Scientist: The target is a Ycf48/Hcf136-like domain-containing protein, a photosystem II assembly factor from land plants: MGWRADGGLWLLVRGGGLFLSKGTGIVEDFEEALVQSRGFGILDVGYRSKDEAWAAGGSGVLLKTTKGGKTWVHDRAADNIPGNLYSVKFIGDNQGFVLGNDGVLLRYVG

The starting nanobody, numbered sequentially along its chain, is: QVQLVESGGGLVQAGGSLRLACIASGRTSSIKVVAWFRQAPGKEREFVAAIILSTGTTYYGESVKGRFTISRDNAKNTVYLQMNRLKPEDTAVYFCAADSSSFVPIGRPGSYAFWGQGTQVTVSS

Folding the sequences together gives this model.
């Protein structure tokens, strides 16, 4: 579970599904995000800003949102990476990393 | 719809210098990273250097660090590779590559979408 940049929450469930809180106040309701991950589970989510985030998962799954998590599209940056991507971290809004098995590292470039 | 053209290759004696240029055309505003790779006969492509166009942050392969400098001129859509203290093992075809994705595994050639045709650099003893 983690914080979105707008102060809402995201959480991961068994089976790799992604859920987003419907608001940023008292967190009572969650709604499942529509992610097309080819059957592989989501392992981490990292928000760069209120609107922009990445979701990383098994077998090179990498998805990007530009709408705060409402839509997620394939990010081809990981297409040739056979292992799991298990961490997405941002330091401020212009430094970021995706980490994967076997020393895989993707760097945020803008 | 990005085209990359390398220039500046040639024959140089060991210890000498060359400056390569990578000139981009087409939809250049989408490019976020430019890199140089090189390939000697019978070898796999080797990462040389990369620059992030928005920040100017640079990365270098271990074999060239301290000798090569990558730089940019965004107004001319051009990235340069200054190669100093050249050695015979620097002999290769040098390729410019670029990508528009927000994340890149910097040293992996398969992650770059756009490629030039290459320019030959030959360093004689």
């Amino acid at each position: 579970m983690g914080w979105r940049a707008d102060g809402g929450l995201w959480l991961l469930v068994r089976g790799g599904g992604l859920f987003l809180s419907k608001g940023t106040g008292i967190v009572e309701d969650f709604e499942e995000a529509l992610v097309q991950s080819r059957g592989f589970g989501i392992l981490d989510v990292g928000y760069r800003s209120k609107d922009e985030a990445w979701a990383a998962g098994g077998s090179g799954v990498l998805l990007k949102t530009t709408k705060g998590g409402k839509t997620w599209v394939h990010d081809r940056a990981a297409d040739n990476i056979p292992g799991n991507l298990y961490s997405v971290k941002f330091i401020g809004d212009n430094q970021g990393f995706v980490l994967g098995n076997d020393g895989v590292l993707l760097r945020y470039v803008g | 719809q990005v085209q990359l053209v390398e220039s500046g290759g040639g024959l140089v004696q060991a210890g000498g210098s060359l400056r390569l240029a990578c000139i981009a055309s087409g939809r250049t505003s989408s490019i976020k990273v430019v890199a140089w790779f090189r390939q000697a006969p019978g070898k796999e492509r080797e990462f040389v250097a990369a620059i992030i166009l928005s920040t100017g942050t640079t990365y270098y392969g271990e074999s060239v660090k301290g000798r090569f400098t990558i730089s940019r001129d965004n107004a001319k859509n051009t990235v340069y590779l200054q190669m100093n203290r050249l050695k015979p093992e620097d002999t290769a075809v040098y390729f410019c590559a670029a990508d528009s994705s927000s994340f890149v595994p910097i040293g992996r050639p398969g992650s770059y979408a756009f490629w030039g045709q290459g320019t030959q650099v030959t360093v004689s003893s």

Colleague: Every structure and outcome here is a computed view of the interface, and none is a laboratory measurement.

Scientist: What do Tyr59Asn, Ser101Gly, Phe103Asp and Val104Leu together do to predicted binding?

Colleague: Decline, and a steep one against the starting design, our reference. The variant has no reliable placement on the target. In the reference, binder Tyr59 in CDR2 rests against target Arg107, and Phe103 in CDR3 fills a largely hydrophobic pocket. Both rings disappear, but these simultaneous mutations prevent assigning blame.

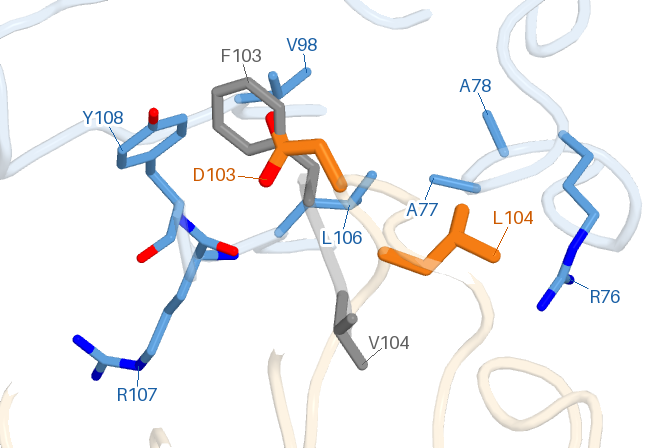
Phe103Asp and Val104Leu are laid onto the earlier pose near target Val98, Leu106 and Arg107, with old side chains gray, new ones orange and target residues blue. Dashes in these pictures mark polar contacts in a single prediction; the discussion ignores those that don't recur across predictions.

Scientist: Up, down or flat: predicted binding after Phe103Asp alone?

Colleague: Far down, again with no dependable pose. The binder's phenylalanine normally sits among target Trp54, Phe90, Gly96, Phe97, Val98, Leu106, Arg107 and Tyr108. Aspartate is too short to fill that space, and burying its charge would probably be costly.

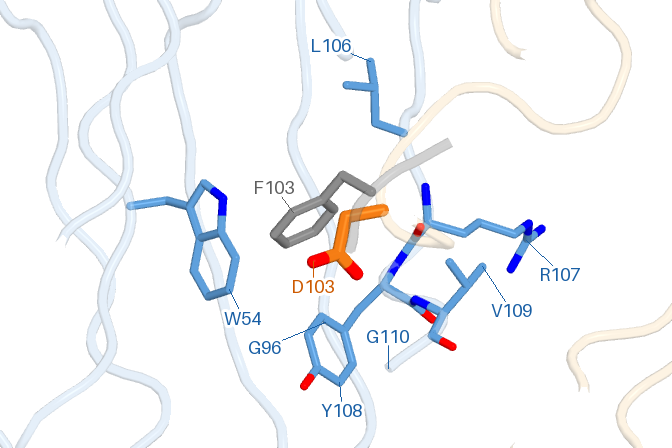
Phe103Asp is laid onto the earlier pose near target Trp54, Leu106 and Tyr108.

Scientist: Is the variant with Phe103Trp, Ile106Leu, Ser111Gln and Ala113Arg predicted to bind better than the reference?

Colleague: No, it's a poorer binder in the model. Tryptophan keeps the pocket contacts and also reaches target Leu62 and Val88, while binder Leu106 lies against target Arg107 as isoleucine did. However, binder Gln111 loses the backbone hydrogen bond to target Arg76, and binder Arg113 puts a positive charge near that same arginine. Repulsion or a crowded pocket could each contribute.

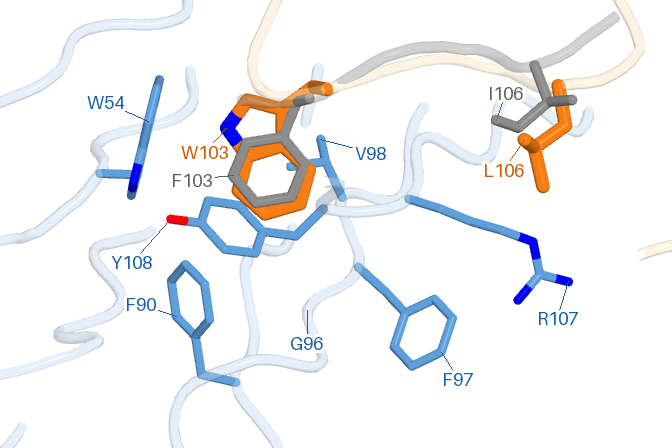
Phe103Trp and Ile106Leu are shown with target Trp54, Phe90, Val98 and Arg107.

Scientist: Does Ser102Ile leave predicted binding intact?

Colleague: No, it impairs it severely, leaving no trustworthy pose. Binder Ser102 nestles against target Trp54 and Tyr108 and hydrogen-bonds to the backbone of target Val109 and Gly110. A bulky, branched hydrocarbon may fit badly in this partly polar spot.

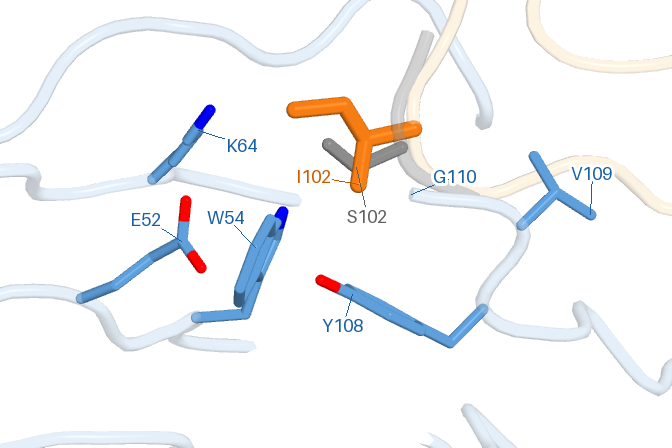
Ser102Ile is shown with target Trp54, Lys64, Tyr108 and Gly110.

Scientist: What's the prediction for Ile52Val, Ser54Ala, Ser102Val and Arg108His?

Colleague: Decline. Binder Val52 still touches target Val109, and Ala54, like the serine, is marginal. Binder Val102 keeps the main-chain bond to target Val109 but loses serine's hydrogen bond to target Gly110, which binder Lys32 also releases. Binder His108 gives up arginine's bond to the backbone of target Asn80. The lost polar contacts plausibly add up.

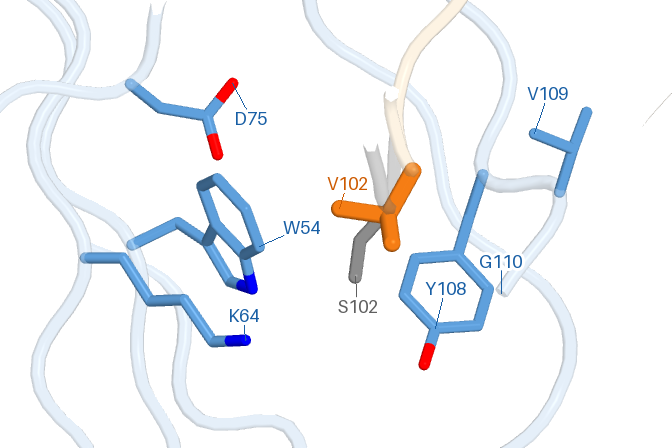
Ser102Val is shown with target Trp54, Tyr108, Val109 and Gly110.

Scientist: Does Pro105Gly send predicted binding up, down or neither?

Colleague: Up, so this variant becomes the reference. The binder's proline leans on target Leu106, whereas glycine only grazes Leu105 and Leu106. Binder Val104 gains contact with target Val109, and Phe103 loses contact with target Gly96. These shifts don't clearly explain the gain, though removing proline's constraint may let CDR3 settle more comfortably along the target strand.

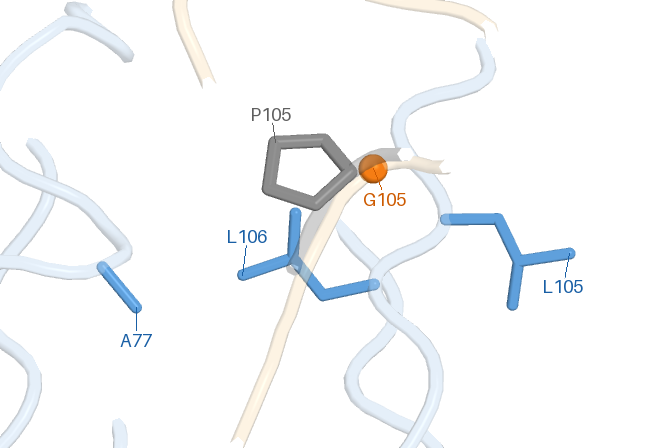
Pro105Gly is shown with target Ala77, Leu105 and Leu106.

Scientist: Do Ile31Leu, Thr57Ser, Ser101Thr and Ser102Asp make a better predicted binder?

Colleague: Yes, and all are carried into the new reference. Binder Asp102 stays against target Trp54 and Tyr108, forms a salt bridge with Lys64, and makes main-chain bonds to both Val109 and Gly110. Binder Thr101 rests on target Arg76 and Ala77, which serine only brushed. Binder Ser100 gains a hydrogen bond to Arg76, and binder Ser54 gains one to target Gly110 as Lys32 loses its own. Binder positions 31 and 57 make no lasting contact before or after. The charge pairing is an appealing explanation, but no mutation is isolated.

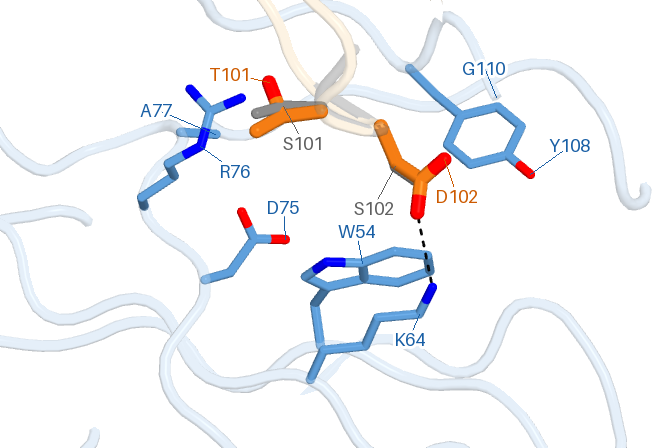
Ser102Asp and Ser101Thr are shown with target Trp54, Lys64, Arg76 and Ala77.

Scientist: Is predicted binding preserved with Ile52Ala, Asp102Ser, Phe103Tyr and Gly110Lys?

Colleague: No, it's badly impaired. Returning to serine at binder 102 removes the salt bridge to target Lys64, and Tyr103 occupies the pocket without touching target Phe90. Binder Ala52 still meets target Val109, and binder Lys110 keeps its backbone bond to target Asn80. The changes at 102 and 103 are the likelier causes, and new contacts from binder Lys32, Val33 and Thr55 apparently don't compensate.

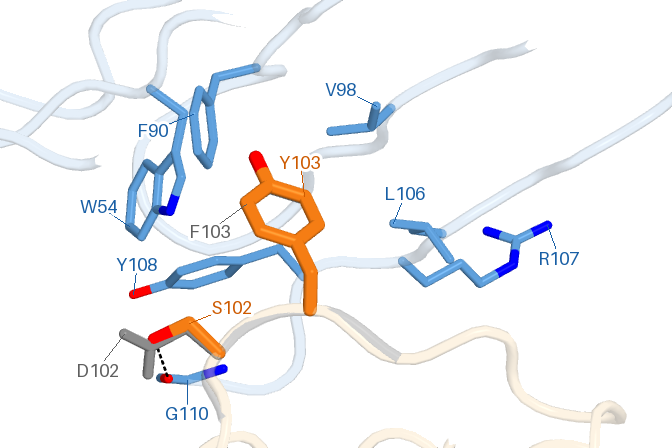
Phe103Tyr and Asp102Ser are shown with target Trp54, Phe90, Tyr108 and Gly110.

Scientist: Sum up the predicted effect of Val104Ala.

Colleague: None, essentially, so the reference keeps valine. Binder Ala104 retains both the main-chain hydrogen bond to target Arg107 and the contact with Val109, which binder Val33 now touches too. This position seems to work mainly through its backbone.

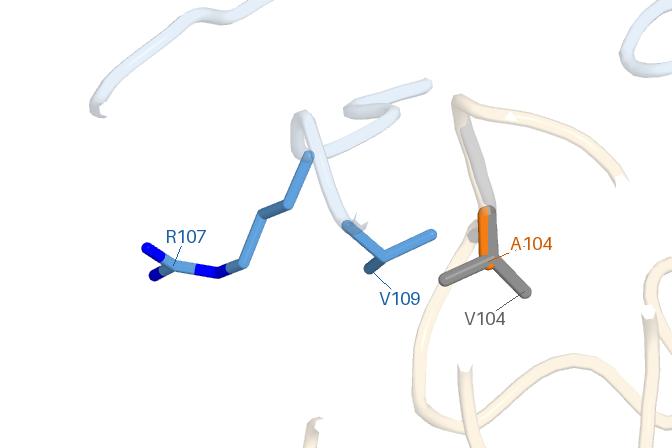
Val104Ala is shown with target Arg107 and Val109.

Scientist: Which way does predicted binding move with Phe103Asp on the current reference?

Colleague: Sharply down, with no credible placement. The polar contacts gained around binder residues 100 to 102 don't rescue it, which suggests they still depend on an anchor filling the pocket by target Trp54 and Val98.

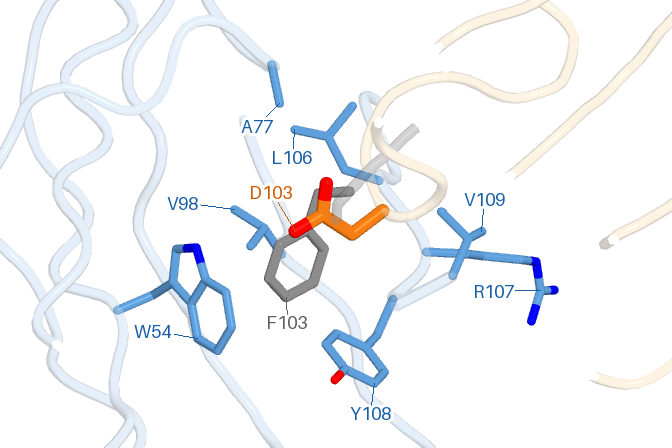
Phe103Asp is laid onto the earlier pose near target Trp54, Val98 and Tyr108.

Scientist: Would Ser100Asp, Thr101Tyr, Phe103Ala and Gly110Asn be expected to beat the reference?

Colleague: No, that's a far poorer predicted binder, and its pose is unresolved. Alanine would leave the pocket nearly empty, even though it adds no charge. The mutations also alter binder Ser100 and Thr101, which both engage target Arg76, so the missing ring is only the leading suspect.

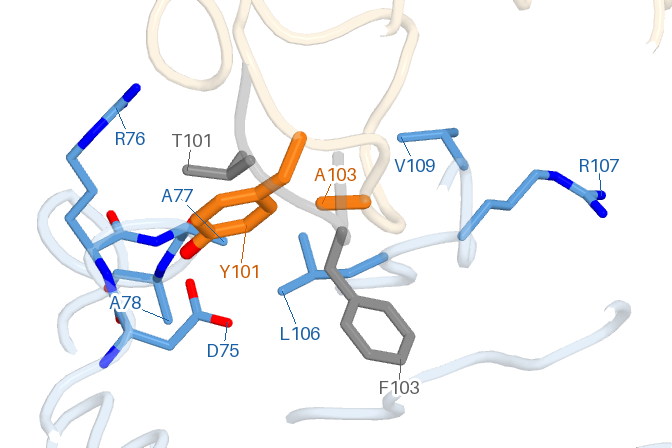
Phe103Ala and Thr101Tyr are laid onto the earlier pose near target Arg76, Ala77 and Leu106.

Scientist: Does modelled binding hold with Asp99Gln, Thr101Arg, Asp102Gln and Phe103Glu?

Colleague: No, it falls drastically, and no convincing complex emerges. Binder Asp99 and Asp102 pair with target Arg76 and Lys64 respectively, and neutral glutamines cannot form those salt bridges. Binder Arg101 would bring like charge toward Arg76, while Glu103 offers an acid to a hydrophobic pocket. Any of these could hurt.

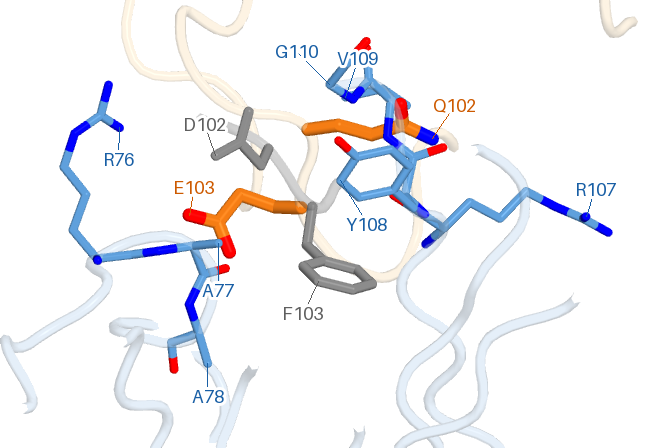
Phe103Glu and Asp102Gln are laid onto the earlier pose near target Arg76, Tyr108 and Val109.

Scientist: And a verdict on the predicted consequence of the binder's Gly110Met?

Colleague: None to speak of, and glycine stays. The backbone bond to target Asn80 persists, and methionine adds side-chain contact with it. There seems to be room here, but little reward for filling it.

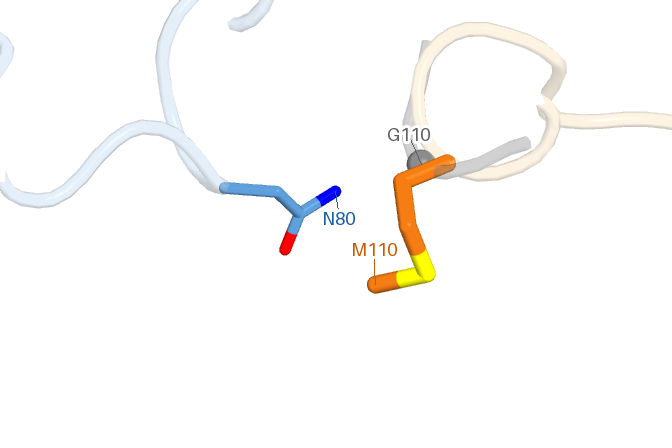
Gly110Met is shown with target Asn80.

Scientist: Up, down or flat in the predictions: Phe103Ala, Arg108Phe, Gly110Glu and Ala113Asp?

Colleague: Down by a lot, without a reliable pose. In the reference, binder Arg108 only skims target Ile81 and Val104, binder Ala113 skims Arg76, and binder Gly110 bonds through its backbone. Removing the deeply engaged Phe103 ring is therefore the most plausible cause, though it isn't isolated.

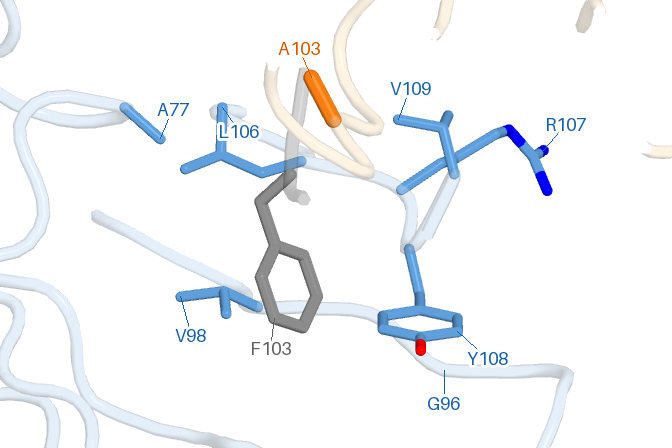
Phe103Ala is laid onto the earlier pose near target Val98, Leu106 and Tyr108.

Scientist: Is Phe103Tyr by itself a better predicted binder than the reference?

Colleague: No, it's much poorer, and this time the model can't place it with any certainty. Tyrosine adds only a hydroxyl to the ring that contacts target Trp54, Phe90 and Val98. That polar tip may lack room or a hydrogen-bonding partner, so being aromatic is apparently not enough.

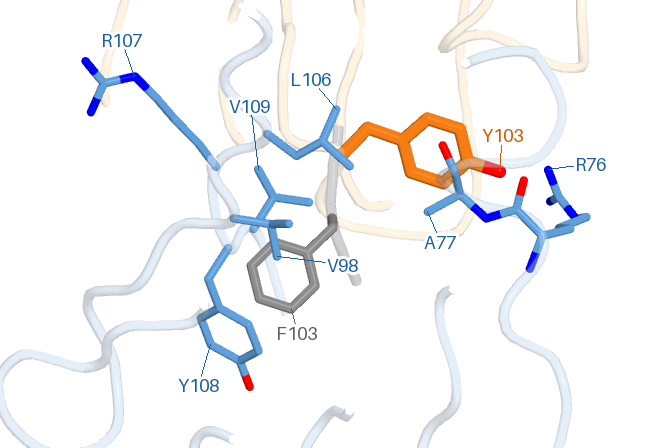
Phe103Tyr is laid onto the earlier pose near target Val98, Leu106 and Tyr108.

Scientist: Does Ser54Thr leave the expected binding intact?

Colleague: Yes, essentially untouched, and the reference stands. This CDR2 residue's hydrogen bond moves from the backbone of target Gly110 to that of Val109, while binder Asp102 loses its close fit against target Gly110. Either small hydroxyl side chain seems to serve.

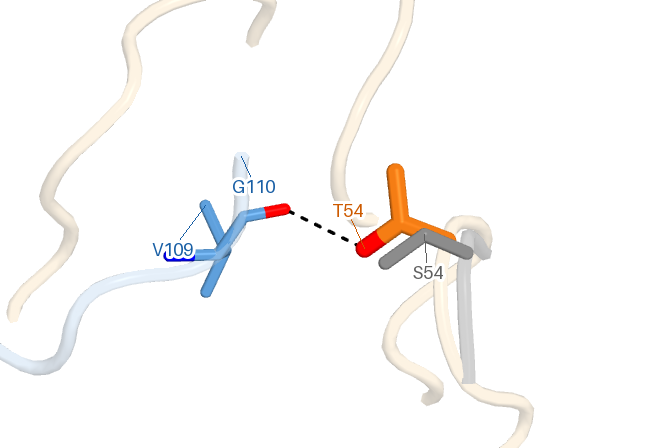
Ser54Thr is shown with target Val109 and Gly110.

Scientist: What verdict describes predicted binding with Lys32Asn, Phe103Ile, Val104Ile and Gly110Glu?

Colleague: Decline, a large one, with no settled pose. Isoleucine at binder 103 is hydrophobic, but probably cannot reproduce the flat ring's reach. Binder Lys32 in CDR1, which lies against target Val109 and Gly110, is replaced too, as are the backbone-bonding residues 104 and 110, so the cause remains uncertain.

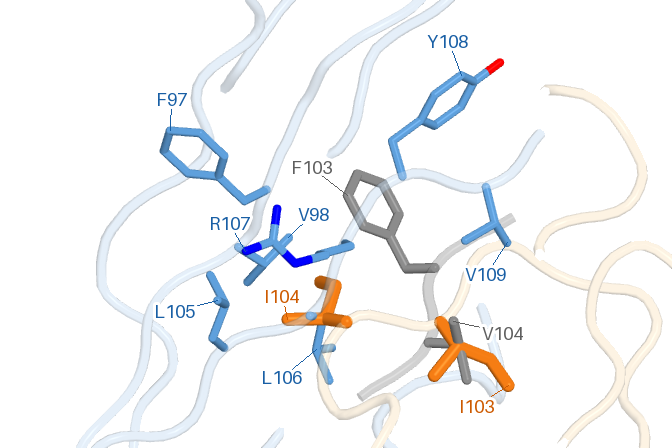
Phe103Ile and Val104Ile are laid onto the earlier pose near target Phe97, Val98 and Arg107.

Scientist: Which design comes out best overall?

Colleague: The one carrying Ile31Leu, Thr57Ser, Ser101Thr, Ser102Asp and Pro105Gly. It is predicted to bind far better than the start, with a confidently modelled interface.

Its sequence is: QVQLVESGGGLVQAGGSLRLACIASGRTSSLKVVAWFRQAPGKEREFVAAIILSTGSTYYGESVKGRFTISRDNAKNTVYLQMNRLKPEDTAVYFCAADSTDFVGIGRPGSYAFWGQGTQVTVSS

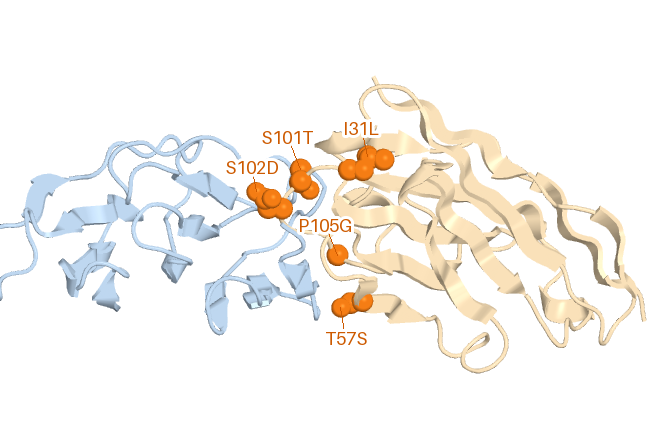
The final complex shows the target in pale blue, the binder in pale orange and side chains differing from the start as orange spheres.

Scientist: So what does this target want from a binder?

Colleague: The predictions favor a CDR3 anchored by Phe103 in the pocket formed by target Trp54, Phe90, Phe97, Val98 and Leu106 through Tyr108. Around it, binder residues 102 and 104 make main-chain bonds to target Arg107, Val109 and Gly110, and flexible glycine is preferred to proline at binder 105.

The best design also meets the target's positive charges with acids, Asp99 for Arg76 and Asp102 for Lys64, while small, polar Ser100 and Thr101 add support at Arg76. From the other loops, binder Lys32, Ile52, Ser54 and Tyr59 engage the same final stretch of the target. Alanine at binder 104, methionine at 110 and threonine at 54 are tolerated without gain.

Above all, the predictions argue against replacing Phe103: aspartate and tyrosine each do great harm alone, and every combination changing it fares worse. They also disfavor isoleucine at binder 102 and, more tentatively, positive charge near target Arg76.